# A minibinder on the helical face of ribose 5-phosphate isomerase B

The binder covers a surface formed mainly by helices of bacterial ribose 5-phosphate isomerase B, where a hydrophobic patch is bordered by charged and polar side chains. All structures and binding effects here are model predictions, and none is an experimental finding.

Target sequence: MKIAIANDQGGFKFREELLRFLKHHKHQPIDCGSVYEESVDYPDHAIEAIDMVLNGNADRAILICGTGIGMSIIANRFQGIRATLAYNKKVAKLSREHNNANVLCLGGRQFNSVQMLLIVDAWLTTEFSKEKRHKRRLKKIEKYAMI

Starting binder, 69 residues: QLDELLEELLSYLDDPDKAEALIWAAFDFLKEIIEDDDEDSEEVQKHLEKFAKYFEKLMDKIEEEEEEQ

Modelled complex:
């Protein structure tokens, strides 16, 4: 899959590990930065990754800041984005199975590298269940987002 | 077998490509351990911490070589 990656300083330490993990698992990471270890405004890099998903240049995005909360807020402002803040493997799996999440938000100050990669792996390998109740609820989200 | 892969990784830190292949093999074993056990167990947390330390050593070595080139 093509996967857009964005971080601020709170997610910077995981950049290389995540990029290598994705390449090893035959994904195509799209690095939206920040590529420098310095204070940046996370929305600036998040919108690059979000735009990649919205325009079809990426299949999914992974957004990392200190807590992941800000990334989930900005991502879910855009129609067609289903962003999940996941602090464990279970939530990451359910976000795929039930919600067809296309954006994963992570708290870079909340995990070591292996914990982060376990969440990412579960999220990338879990399919949407395609059950009628979940499809109906997703259609309502899109309907109400137009109001 | 997780311990064996991580110890072997230390022997290949001067060969980053081989060491990286070993860390990903170790990651696959870790996933299997977690799937069969409680993620919050003390035993699982010990495996996670050990893996994380070896992973950091590998990333530091790779970064050092990239800076020297």
């Amino acid at each position: 899959m093509k996967i857009a990656i964005a971080n601020d300083q709170g997610g910077f330490k995981f950049r290389e590990e995540l990029l290598r993990f994705l390449k090893h698992h035959k994904h195509q990471p799209i690095d939206c930065g920040s590529v420098y270890e310095e204070s940046v405004d996370y929305p600036d890099h998040a919108i690059e990754a979000i735009d990649m998903v919205l325009n079809g240049n990426a299949d999914r995005a992974i957004l990392i800041c200190g807590t992941g909360i800000g990334m989930s807020i900005i991502a879910n402002r855009f129609q067609g984005i289903r962003a999940t803040l996941a602090y464990n493997k279970k939530v990451a799996k359910l976000s795929r199975e039930h919600n067809n999440a296309n954006v994963l938000c992570l708290g870079g100050r909340q995990f070591n590298s292996v914990q982060m990669l376990l969440i990412v792996d579960a999220w990338l390998t879990t399919e949407f269940s395609k059950e009628k109740r979940h499809k109906r609820r997703l259609k309502k989200i899109e309907k109400y987002a137009m109001i | 077998q997780l311990d064996e892969l991580l110890e072997e990784l230390l022997s290949y830190l001067d060969d980053p490509d081989k060491a990286e292949a070993l860390i990903w093999a170790a990651f696959d074993f870790l996933k299997e351990i977690i799937e069969d056990d409680d993620e919050d167990s003390e035993e699982v947390q010990k495996h996670l911490e050990k893996f994380a330390k070896y992973f950091e050593k590998l990333m530091d070595k790779i970064e050092e070589e990239e800076e020297e080139q």

The target's patch consists of F21, V114, L117 and L118. Its E17 and R20 lie to one side, and D121 and K89 to the other. The binder meets this surface with its second and third helices and the loop between them. Each candidate makes a few swaps in the working design, the best binder so far, and is compared with it. Swap positions always refer to the binder.

## The hydrophobic patch and its rim

Candidate 1 swaps F to M at position 27, L to F at 48 and M to K at 59. Its predicted grip on the target loosens sharply. Binder F27, on the second helix, had rested against target F21, L117, L118 and D121, and M59, on the third, against E17 and R20. The model cannot place this variant reliably, so its new contacts are unknown.

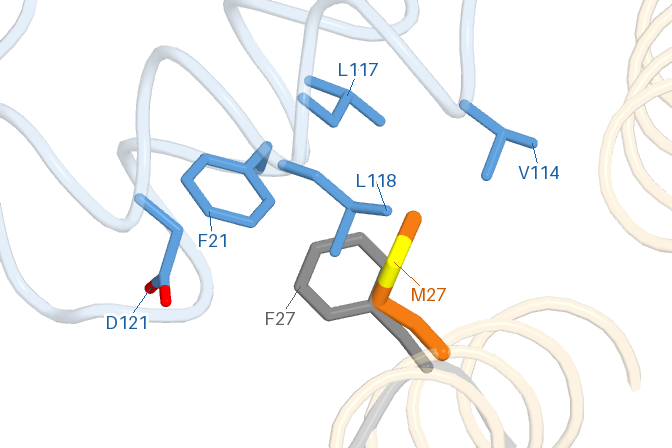
F to M at position 27 near target F21, L117, L118 and D121, with the old side chain gray, the new one orange and target residues blue. Each close-up shows one of several predicted models, with close polar atoms joined by dashes; the text follows the consensus of the predictions, so the two can differ.

Candidate 2 swaps L to V at position 48 and F to Y at 55, both on the third helix. It will presumably bind more strongly than the working design, according to the model. Valine settles against target L118, which leucine only grazed. Tyrosine keeps the ring's contacts with target E17, S113 and L117, reaches V114 and hydrogen-bonds to E17. A ring with a polar tip plausibly suits this boundary between greasy and charged surface, though either swap could be responsible. Both are carried forward.

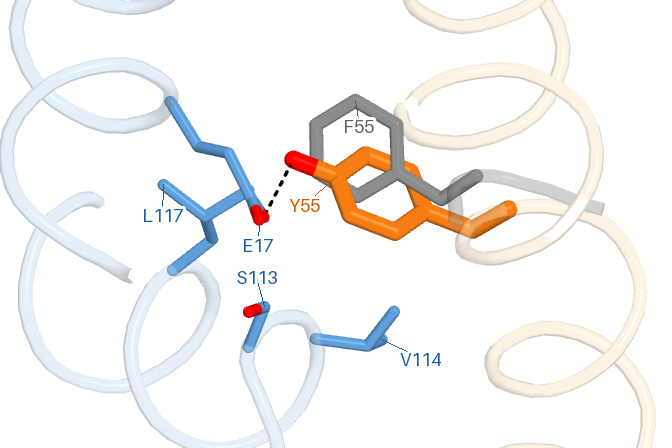
F to Y at position 55, with target E17, S113, V114 and L117.

Candidate 3 swaps E to L at position 35, Y to V at 55 and E to K at 63. Introduced into the working design, these produce a large loss in predicted binding. Valine touches only target E17, giving up the hydrogen bond and the hydrophobic patch. Neither L35 nor K63 of the binder engages the target, so the missing ring is the likeliest cause.

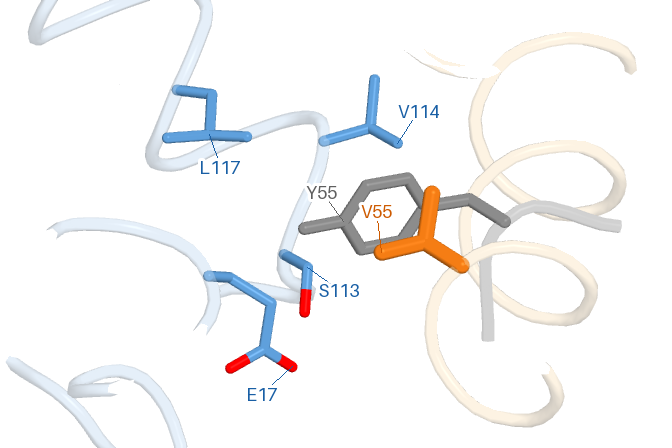
Y to V at position 55, with target E17, S113, V114 and L117.

Candidate 4 swaps F to V at position 27 and V to F at 48. Placed in the working design, the pair shifts predicted binding very unfavorably. Both old side chains touched target L118, and no dependable model of the new complex emerges. As in candidate 1, a ring leaves position 27 and appears at 48, so a cavity and crowding are both possible explanations.

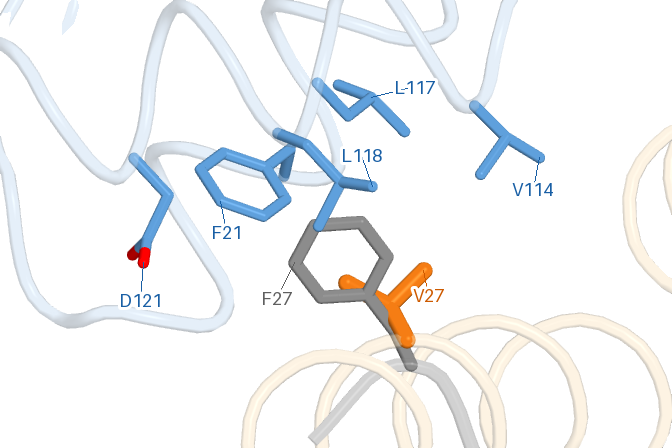
F to V at position 27, with target F21, V114, L117, L118 and D121.

Candidate 5 swaps F to L at position 27 and E to R at 39. Its modelled grip loosens. Leucine retains target F21, L117 and L118 but falls short of D121. In the binder's loop, E39 had touched target N88 and K89 and hydrogen-bonded to the backbone of K89 and K90. Arginine makes no lasting contact, perhaps because its side chain cannot accept such bonds and its charge is unwelcome beside lysines.

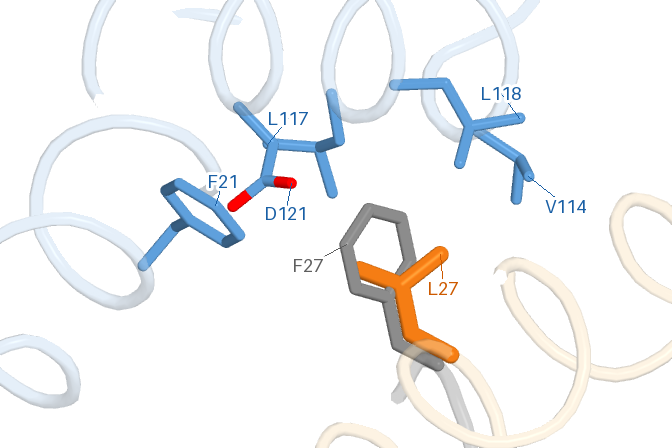
F to L at position 27, with target F21, V114, L117, L118 and D121.

## The side around target E17 and R20

Candidate 6 swaps D to S at position 14, K to E at 18 and M to L at 59. It is expected to bind far more weakly than the working design. Positions 14 and 18 stay clear of the target. Leucine touches target E17 where methionine touched R20, and binder E39 loses target N88. These small changes do not readily explain so large a drop.

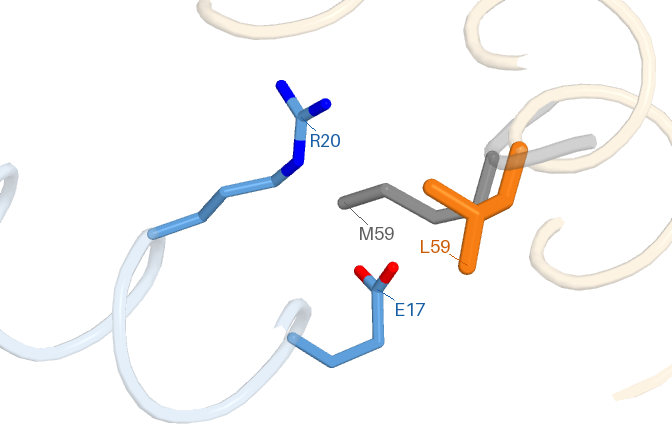
M to L at position 59, with target E17 and R20.

Candidate 7 swaps E to Q at position 39 and Y to R at 55. Together they produce a large loss in computed binding. Glutamine keeps none of the loop's contacts. Arginine forms a salt bridge with target E17 but abandons S113, V114 and L117, while binder W24, I34 and V48 also lose hydrophobic contacts. The new charge pair apparently cannot repay these losses.

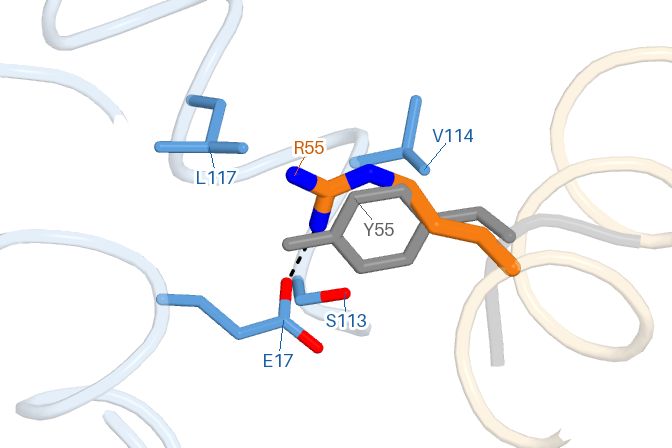
Y to R at position 55, with target E17, S113, V114 and L117.

Candidate 8 swaps W to Y at position 24, Y to M at 55 and M to W at 59. In the working design, they shift predicted binding steeply downward. Binder Y24 hydrogen-bonds to the backbone of target R20 and F21, but loses the contact tryptophan made with L117. Binder M55 keeps only L117, and W59 touches E17 and R20. Thinner coverage of the patch probably outweighs the additions.

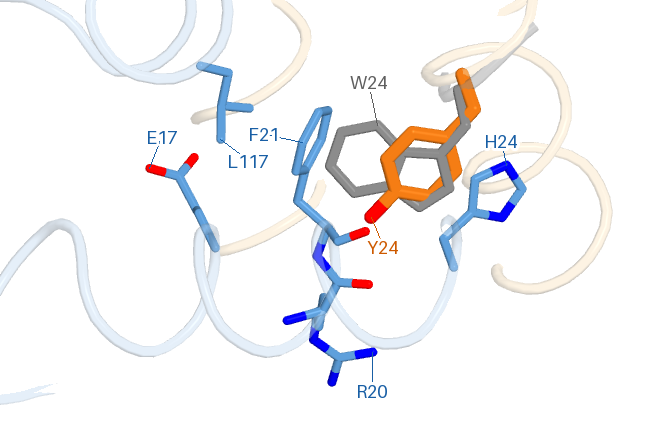
W to Y at position 24, with target E17, R20, F21, H24 and L117.

## The borders of the patch

Candidate 9 swaps Q to G at position 1, D to E at 28 and A to S at 52. Its predicted grip tightens. Position 1 is away from the target. The longer glutamate hydrogen-bonds to target H25, although it also approaches the negative D121. Serine keeps alanine's contact with target V114 and adds a hydrogen bond to N112. Either bond may help, but neither is tested alone. All three swaps join the working design.

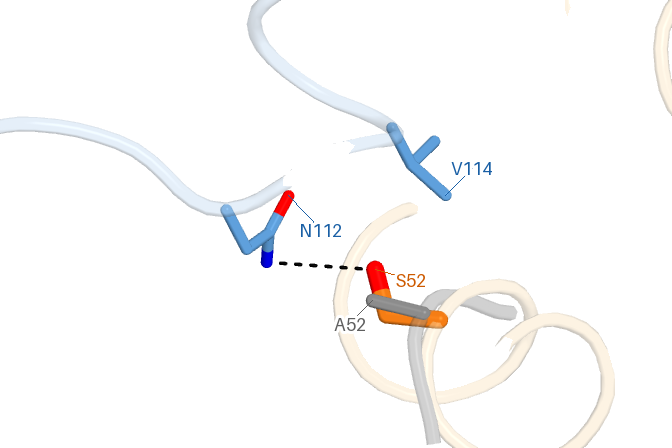
A to S at position 52, with target N112 and V114.

Candidate 10 swaps E to V at position 28, K to D at 31 and V to L at 48. The model suggests it will bind much more weakly than the working design. Valine loses target H25, and leucine only brushes L118. Binder K31 had formed a salt bridge with target D121. Aspartate pairs with K89 instead but sets its negative charge beside D121, a plausible source of the loss.

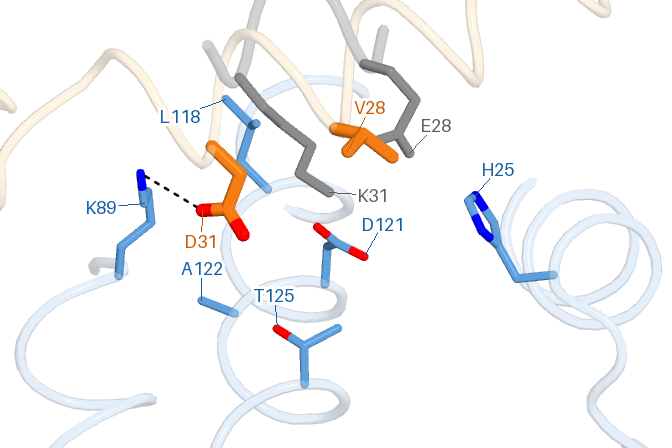
K to D at position 31 and E to V at 28, with target H25, K89, L118 and D121.

Candidate 11 swaps L to M at position 9, E to D at 56 and M to F at 59. Introduced together, they produce a gain in predicted binding. Positions 9 and 56 make no persistent target contact. Methionine at 59 touches only target E17 in the working design, whereas phenylalanine spans E17 and R20. Its flat ring may suit the carbon stretches of these charged side chains, although the companion swaps could contribute. All three are kept.

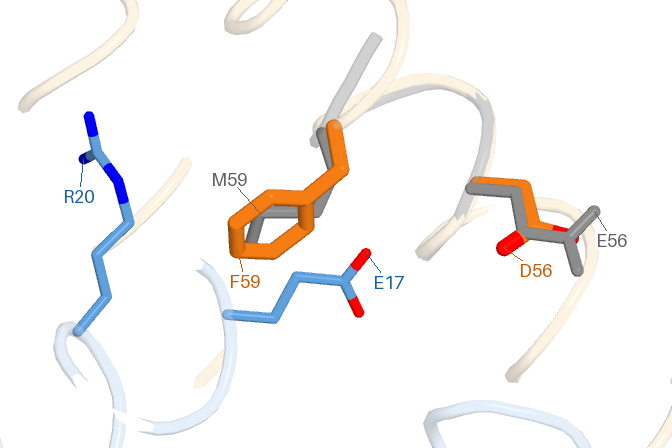
M to F at position 59 and E to D at 56, with target E17 and R20.

Candidate 12 swaps E to Y at position 28, I to Q at 34 and F to L at 51. These shift modelled binding very unfavorably. Tyrosine preserves the hydrogen bond to target H25. However, polar glutamine only skims target L118, which isoleucine lay against, and leucine loses the ring's contact with V114. Reduced hydrophobic packing is the likely cost.

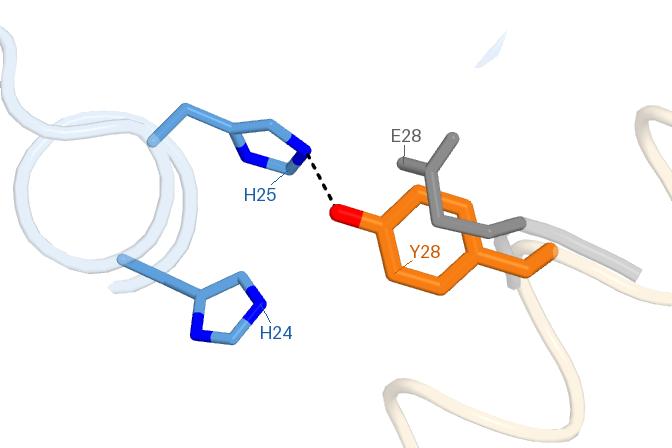
E to Y at position 28, with target H24 and H25.

Candidate 13 swaps E to Q at position 20 and S to N at 52. Its computed grip loosens greatly. Neutral glutamine gives up the salt bridge to target R20, and binder W24 loses that arginine too. Asparagine presses against target N112 and V114, which serine by now only grazes. The lost charge pair may be responsible, but crowding at 52 cannot be excluded.

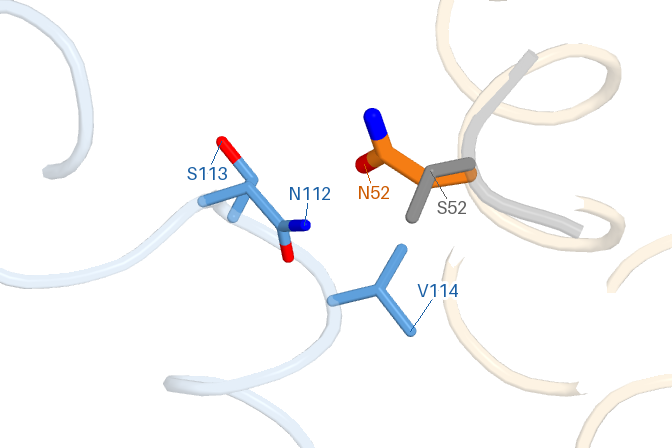
S to N at position 52, with target N112, S113 and V114.

## The periphery and the second helix

Candidate 14 swaps L to T at position 5, K to R at 53 and E to Y at 63. Its binding is expected to be about on par with the working design. None of the old side chains holds the target. Tyrosine now hydrogen-bonds to target E17 and the backbone of K13, a reminder that added contacts need not improve a prediction. The swaps are not retained.

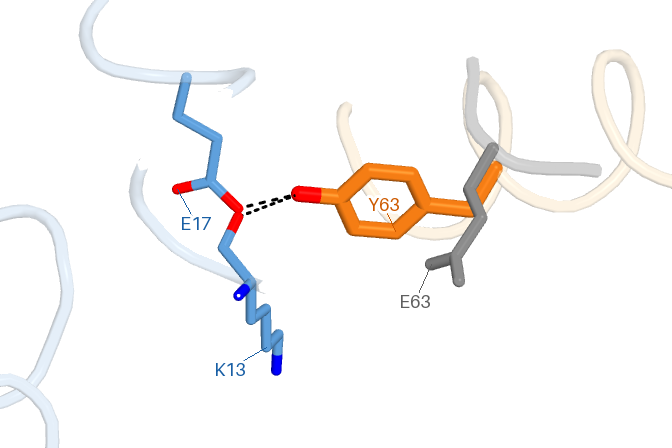
E to Y at position 63, with target K13 and E17.

Candidate 15 swaps E to D at position 28 and E to K at 68. They produce essentially no net change in predicted binding. Position 68 stays off the target. Aspartate loses the hydrogen bond to target H25 but also withdraws from D121. The bond may be worth little, or offset by repulsion, which cautions against crediting it for candidate 9. The working design stays as it is.

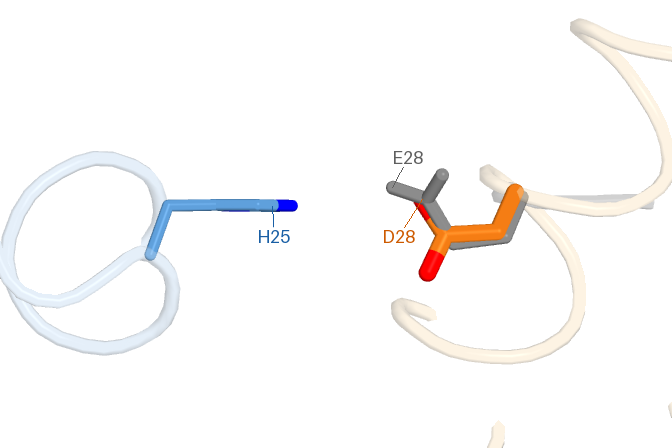
E to D at position 28, with target H25.

Candidate 16 swaps F to Y at position 27, L to V at 30 and F to H at 59. Placed in the working design, they shift predicted binding far downward. Tyrosine adds hydrogen bonds to target D121 and the L117 backbone, histidine adds one to R20, and valine remains marginal near V114. Meanwhile binder W24 loses target L117. The new bonds may not repay the cost of stripping water from polar groups.

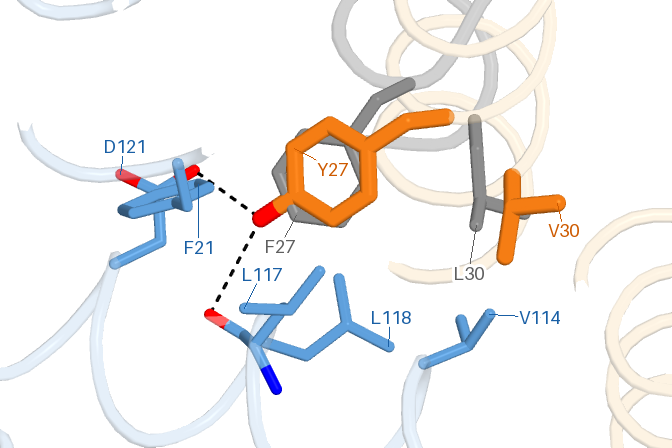
F to Y at position 27 and L to V at 30, with target F21, V114, L117, L118 and D121.

Candidate 17 swaps F to H at position 27 and E to S at 28. Its predicted grip loosens markedly. Histidine keeps the ring's neighbors and hydrogen-bonds to target D121, while serine loses H25. Binder W24, I34 and F51 lose target L117, L118 and V114 respectively, suggesting that the binder sits less snugly on the patch.

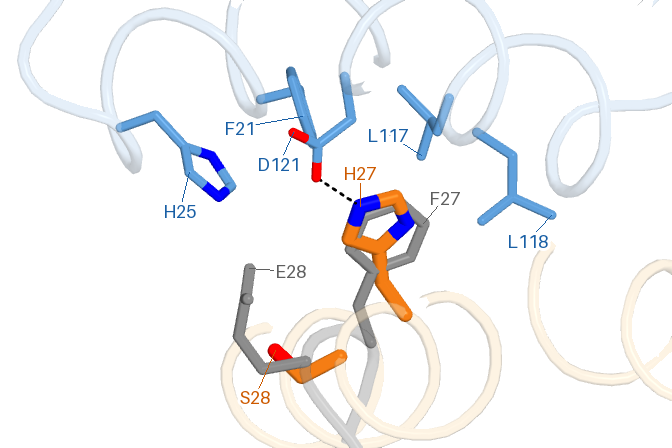
F to H at position 27 and E to S at 28, with target F21, H25, L117, L118 and D121.

## What this surface asks of a binder

The best design overall is candidate 11, which includes the swaps of candidates 2 and 9. It has a confidently modelled interface and is predicted to bind far better than the starting design.

Final binder: GLDELLEEMLSYLDDPDKAEALIWAAFEFLKEIIEDDDEDSEEVQKHVEKFSKYYDKLFDKIEEEEEEQ

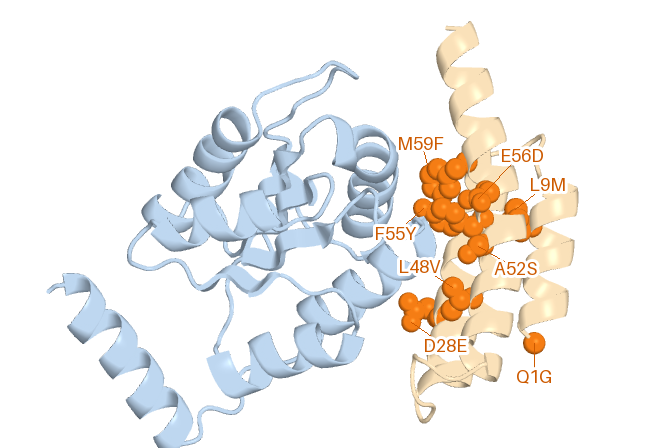
The final complex, with the target pale blue, the binder pale orange and side chains that differ from the start as orange spheres.

Because swaps always come in groups, the preferences at single positions are inferences. The predictions favor a hydrophobic center, with binder W24 and F27 over target F21 and L117, I34 against L118, and F51 and a compact V48 beside V114. Toward target E17 and R20, they favor tyrosine at 55, combining packing with a hydrogen bond, and phenylalanine at 59.

Around that center, they favor binder E20 paired with target R20, K31 paired with D121, and E39 accepting hydrogen bonds from the backbone of K89 and K90. A small serine suits position 52, and either acidic residue appears acceptable at 28.

The predictions argue against smaller or more polar replacements for binder F27, a bulky ring at 48, losing the ring at 55, and neutralizing or reversing the charges at 20, 31 and 39. Above all, they disfavor trading coverage of the hydrophobic patch for extra polar contacts.